The target is the Glomulin-like protein of Eutheria.

Target sequence: IIVRNMGWNLVGPVVRCLLWNDKKDNKRKDYFLMLELLVKLCNPKELLLGLLELIEEPSGKQISQIILLLLQPLQTVIQKLHNNKAYSVGLALSTLWNQLSLLPVPYTKEQIQTDEYGLCQCCKALMDFTKPFVEEVIDAKERSLENEKLRDELLKFFFKSLKYPLLTAQFLEQPEEAGNDPLRCFASEII

Starting minibinder sequence: SEEERYSKAVAELYNAGDDSEEVEEFRKSIEAKGFSEERQKRIMDLDEEGYDINSQIAGLLGRKSPASKARKAELRRQRAAVFAEQMALINSN

Folding the sequences together gives this model.
Amino acid sequence: IIVRNMGWNLVGPVVRCLLWNDKKDNKRKDYFLMLELLVKLCNPKELLLGLLELIEEPSGKQISQIILLLLQPLQTVIQKLHNNKAYSVGLALSTLWNQLSLLPVPYTKEQIQTDEYGLCQCCKALMDFTKPFVEEVIDAKERSLENEKLRDELLKFFFKSLKYPLLTAQFLEQPEEAGNDPLRCFASEII
Amino acid sequence: SEEERYSKAVAELYNAGDDSEEVEEFRKSIEAKGFSEERQKRIMDLDEEGYDINSQIAGLLGRKSPASKARKAELRRQRAAVFAEQMALINSN
């Protein structure tokens, strides 16, 4: 039986188990499976709110761990929300940015390489998170209202990131095998 | 404000659409369990209460004031209690 708020109530305990257990624990695979099942079976509106609530709660070093764990589930849930996708992306990016901005910014090459608080890793993961939405905006031949809203939300996010040179550099650094990079094209239009 | 705009958008998303088909499917699944009418009614009342609590939390997501954070924490406690009672009613004999 699937209760409307089951996903929201259960995703917290499952994520806590993933964060709490030793990486050597064989049960970690079971918790990942549980998370995948919640995303697959539960109401996507409930999971969106539950995932965002989990992202909003942590402080300190947990911020990066939570973000890295939840970005893929969050992207998947938003793709299931065919209506209001633009606002869902905007809310997700705003929530993620607010939490990432609490982390110490590395200044030196050694601090960047160490990535003690996970900021650099999270920024890269955030670029990956935005990629399918950027592709939707770029690939659209006609300007729909939803596409324009999505473009606006992505632009707001990228403008916020330009205030941080470290994050700006990460947005502009892409693998060489990605010759046609929609994120880089989108960013150059901003600049 | 940006906080207010995103809180409003979240609440609109959560309250958008008609969930009546999902609620009716849930009601039928509870009826099929053979619970008493009183137990079925309580389970359905808790479903409605849980939805109302989630709608209020949705309106507060992204808000950073101490008052908003305290209100969200109280709503989360209420939501957990509703869910625990509902699960007990569904899973007990």

Every structure and binding outcome here comes from computational prediction, and none has been measured.

Is the D47N+N54Y variant worse at binding than the starting design? Yes, it is predicted to be far worse. On binder helix 3, D47 forms a salt bridge with target R4, while N54 touches target W8 and hydrogen-bonds to E46. The variant cannot be placed reliably on the target. Lost charge or added bulk could be responsible, and the starting design remains the parent.

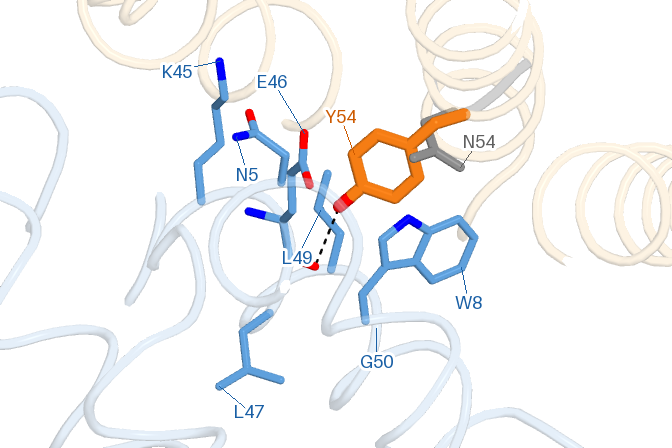
N54Y near target W8 and E46, with the old side chain gray, the new one orange and target residues blue. Only one of the repeated predictions is pictured each time, with dashes for its possible hydrogen bonds; the text follows the consensus of the predictions, so the two can differ.

If V10L+Y14F is introduced, is binding predicted to drop? No, it is predicted to rise. On binder helix 1, the longer leucine keeps valine's contact with target L91. Phenylalanine gives up tyrosine's hydrogen bonds but lies against target K45, E46 and L49. A better hydrophobic fit is plausible, though neither substitution can be credited alone. This variant becomes the parent.

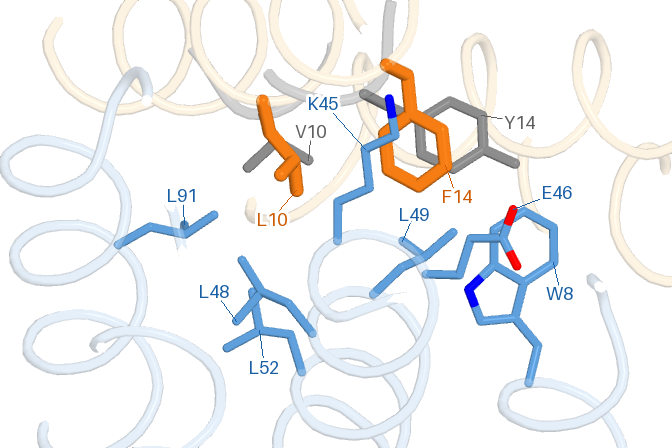
V10L and Y14F beside target K45, E46, L49 and L91.

Does L13P+F83N impair binding? Yes, modelled binding is impaired. Proline in binder helix 1 keeps a backbone hydrogen bond to target K45 but loses leucine's packing against K45 and L81. On helix 4, the smaller asparagine touches target W8 instead of N9. Both remove hydrophobic surface, and proline may also strain the helix. The parent stays.

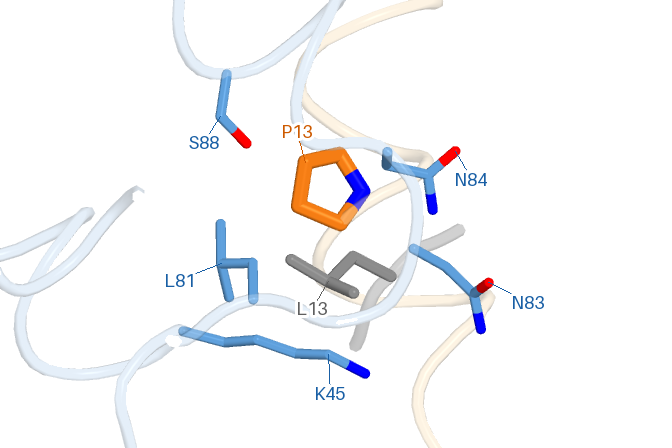
L13P near target K45 and L81.

Would ordering Y6S+G17K+D19Y give me a better binder? No, the prediction is a worse one. Serine in helix 1 only grazes target L91, where tyrosine contacts G90 and L91 and hydrogen-bonds to E153. D19Y, on helix 2, removes salt bridges to target R4 and K45, and the new loop lysine finds no steady partner. Either loss could explain the decline, and nothing is kept.

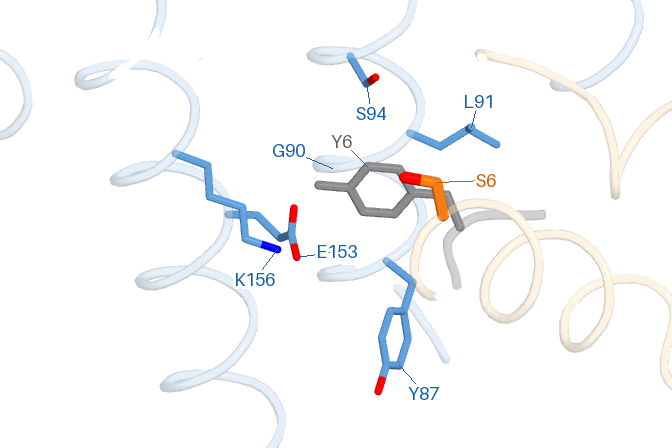
Y6S facing target G90, L91 and E153.

Does S29R+G50S+R76K favour or disfavour binding? It strongly disfavours predicted binding and is dropped. Arginine on helix 2 trades serine's contact with target I1 for a hydrogen bond to the I2 backbone, and the new serine on helix 3 hydrogen-bonds to target N5. Lysine on helix 4 pairs with target E53 and E57 instead of E53 and E56. These reasonable-looking contacts do not explain so large a fall.

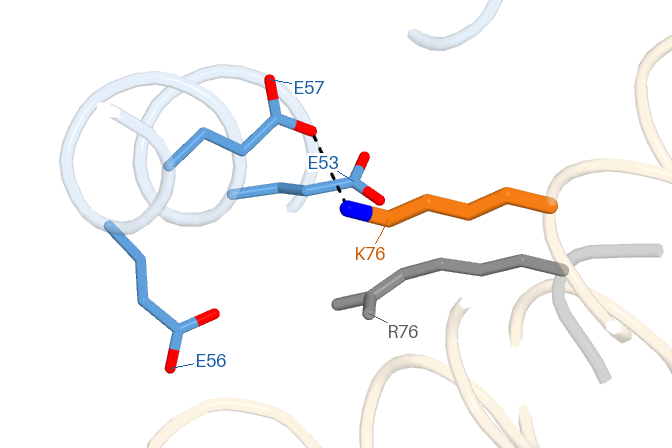
R76K among target E53, E56 and E57.

Would you expect L13F+A70R+M87L to help the binder engage the target? No, it is expected to hinder engagement. Phenylalanine retains leucine's contacts with target K45 and L81 and adds N84. On helix 4, position 70 still has no steady partner, while M87L loosens the contact with target V3. Binder D19 also loses its bridge to target K45. This round cannot separate the three effects, and the parent stands.

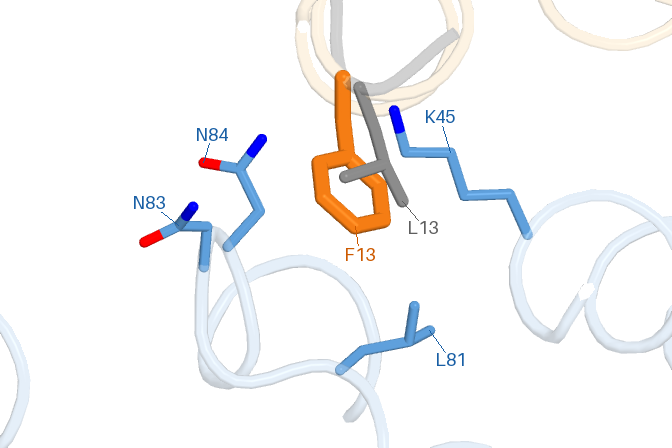
L13F beside target K45, L81 and N84.

Is the E12I+K64R variant worse at binding than the parent? Yes, it is computed to be much worse and is set aside. Isoleucine on helix 1 gains contact with target Y87, and the loop arginine hydrogen-bonds to target Q99 where lysine only brushes N98. Losses elsewhere may outweigh these gains: binder L13 stops packing against target K45, binder L61 leaves target L52, and binder R76 loses its bridge to target E56.

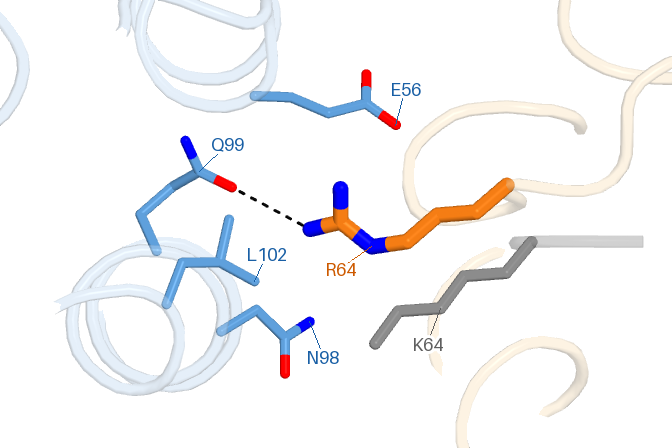
K64R near target N98 and Q99.

Assuming G17F+F26L+S29A is introduced, is binding predicted to drop? Yes, it is, so the parent stays. The loop phenylalanine rests against target K45, which glycine hardly reaches. On helix 2, leucine and alanine preserve the contacts with target V3 and I1. Binder R5 loses its salt bridge to target E153 and binder L13 its packing with target K45, but the cause remains unclear.

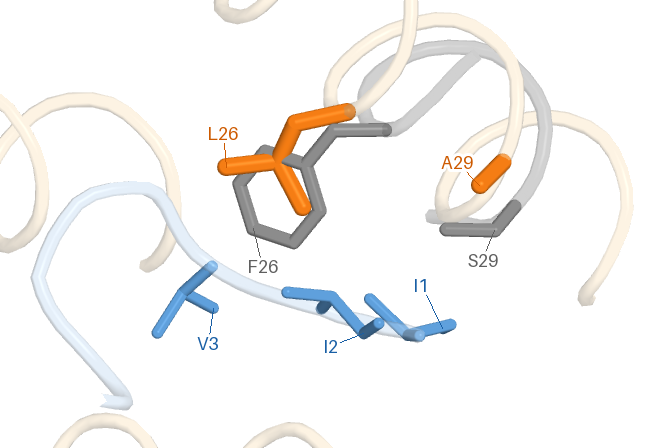
F26L and S29A alongside target I1, I2 and V3.

Does R5E+R79K impair binding? Yes, predicted binding weakens, and neither substitution is kept. Reversing the charge at position 5 in helix 1 removes contact with target Y87 and a salt bridge to E153. On helix 4, lysine still touches target W8 but pairs with E46 instead of E53. Binder R76 also loses its bridge to target E56, so disturbed charge pairing is a plausible cause.

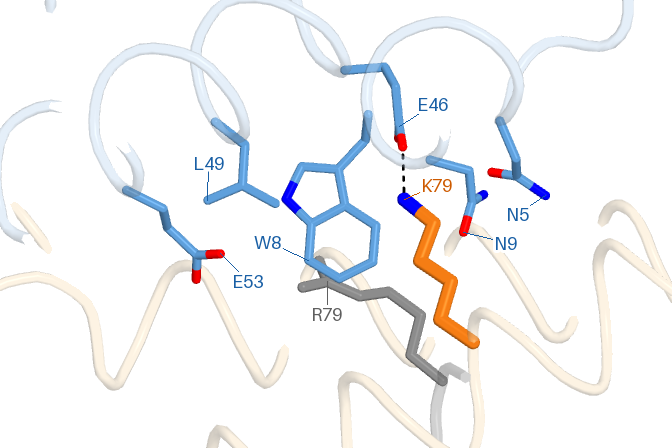
R79K near target W8, E46 and E53.

Would ordering L10M+F14N give me a better binder? No, it is predicted to be about equivalent. Methionine keeps target L91 and also reaches L52. Asparagine retains target L49, adds W8 and makes a backbone hydrogen bond to K45, but lacks the ring's packing against K45 and E46. Gains and losses along helix 1 may cancel, and the parent is retained.

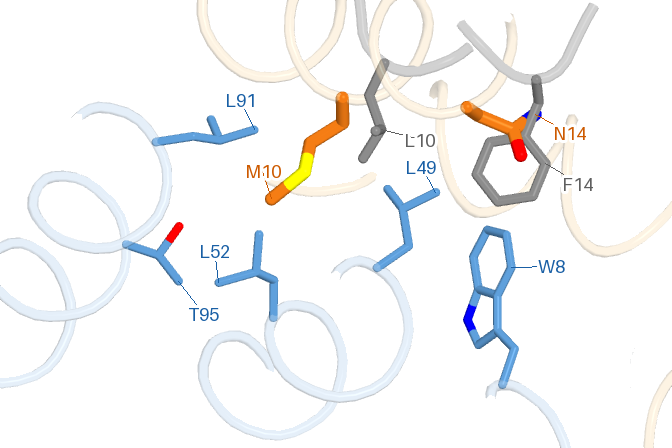
L10M and F14N near target W8, L49, L52 and L91, with the old binder overlaid on the new pose.

Is binding favoured or disfavoured by Y6T+R63K? It is heavily disfavoured in the model, and the pair is discarded. Loop position 63 only skims target E56 with either side chain. Threonine, like serine earlier, gives up tyrosine's close contacts with target G90, L91 and E153. Together the two rounds suggest that position 6 needs a large side chain, although neither changes it alone.

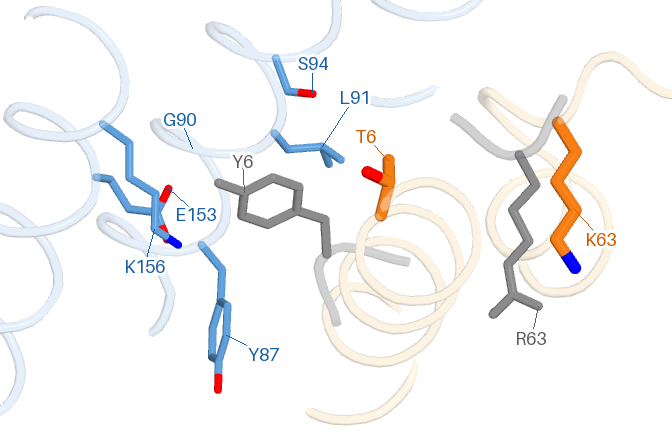
Y6T and R63K, with target G90, L91 and E153 drawn.

Would you expect A9Q+E22Q to help engagement? No, it is expected to hinder it, so the parent is unchanged. Glutamine at position 22 on helix 2 preserves the hydrogen bond to target N43. On helix 1, alanine sits closely against target Y87, whereas glutamine makes only glancing contact. That spot may suit a small side chain.

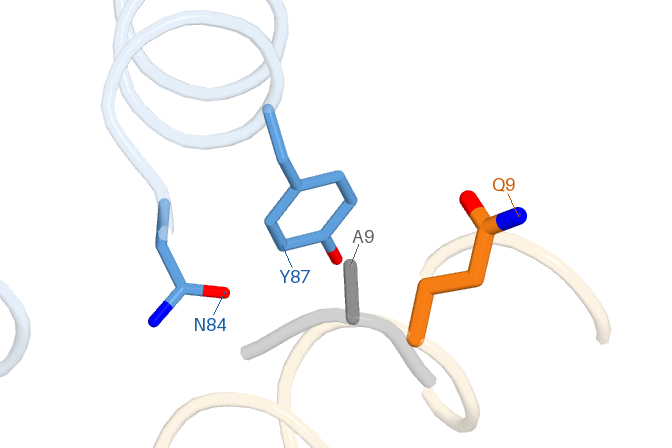
A9Q next to target N84 and Y87.

Is the S29Y+I57R variant worse at binding? Yes, it is predicted to be far worse and is not carried forward. Tyrosine keeps serine's contact with target I1. Arginine on helix 3 meets target W8 and forms a salt bridge with E53, where isoleucine only grazes L49 and E53. However, binder I30 and K33 lose target I1, and binder R76 loses its bridge to target E56, so the larger side chains may displace their neighbours.

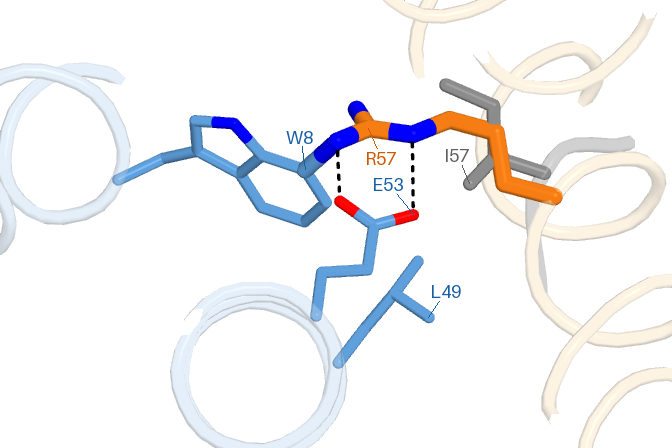
I57R beside target W8, L49 and E53.

If L13F+F14Y+E22L is introduced, is binding predicted to drop? No, it is predicted to rise, making this the parent. Phenylalanine gives up target L81 but nestles among K45, L48, L49, N84, Y87 and L91. The restored tyrosine hydrogen-bonds to target E46 and touches W8, while E22L replaces a hydrogen bond to target N43 with packing. L13F also appears in an earlier losing round, so its value may depend on the accompanying substitutions.

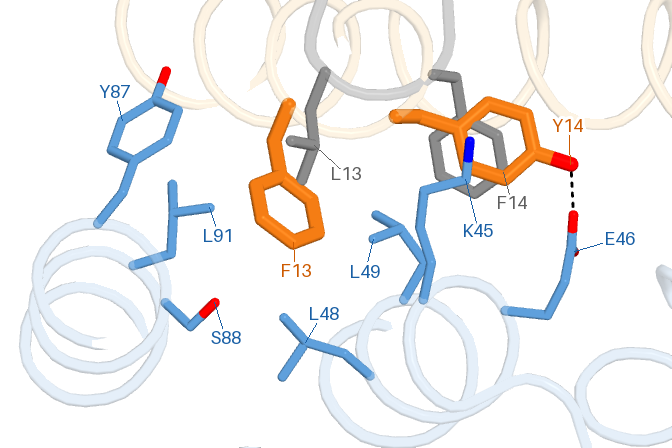
L13F and F14Y near target K45, E46, L49 and Y87, with the old binder overlaid on the new pose.

Does S7G+Q78E impair binding? No, it improves predicted binding, and both substitutions are kept. Neither position, on helices 1 and 4 respectively, has a steady target contact before or after. Binder K72 even loses its salt bridge to target E56, so the contacts leave this gain unexplained.

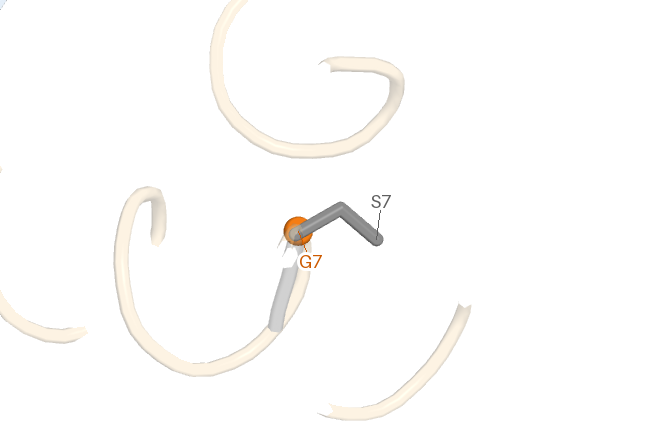
S7G, with no target residue close enough to draw.

Would ordering L61V+F83Y give me a better binder? No, the model predicts a much worse one, and the parent stays. The shorter loop valine touches target E56 instead of E53. Tyrosine on helix 4 keeps target M6 but loses target N9 and L10, perhaps because its hydroxyl fits poorly there. Binder R79 also loses its salt bridge to target E53.

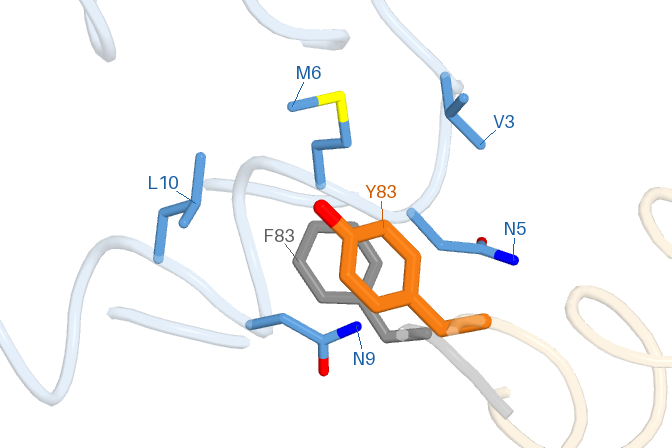
F83Y near target M6, N9 and L10.

Which design comes out best? It is S7G+V10L+L13F+E22L+Q78E, predicted to bind far better than the start, with a confidently modelled interface.

Final sequence: SEEERYGKALAEFYNAGDDSELVEEFRKSIEAKGFSEERQKRIMDLDEEGYDINSQIAGLLGRKSPASKARKAELRRERAAVFAEQMALINSN

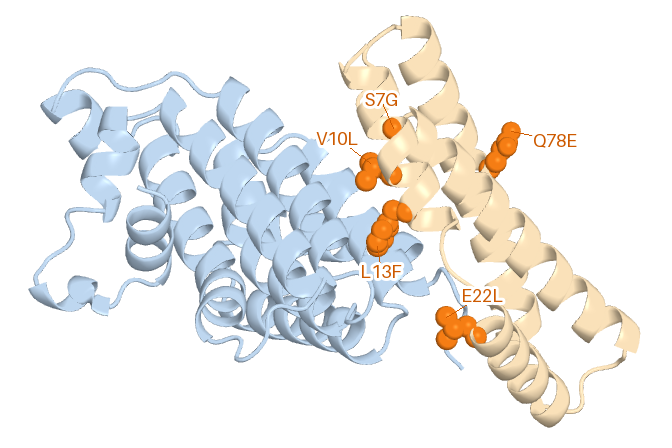
The final complex, with the target pale blue, the binder pale orange and side chains that differ from the start as orange spheres.

What does this target want from a binder? The predictions favour a hydrophobic, aromatic face on helix 1. Binder L10 and F13 cover target L49 and L91, binder Y14 hydrogen-bonds to target E46, and the small binder A9 sits by target Y87. Binder Y6 stays large, ending up against target E56 and T95. Hydrophobic binder residues F26, I30, F83 and M87 cover the start of the target chain. Charges are complementary, with binder D19 and D47 facing target R4, and binder K72, R76 and R79 facing the acidic patch at target E53 and E57.

The predictions disfavour variants that shrink binder position 6, put proline in helix 1, neutralise those aspartates, swap those arginines for lysine or make position 83 more polar. New polar contacts often come with losses elsewhere. Because every round combines substitutions, these preferences for individual positions remain inferences.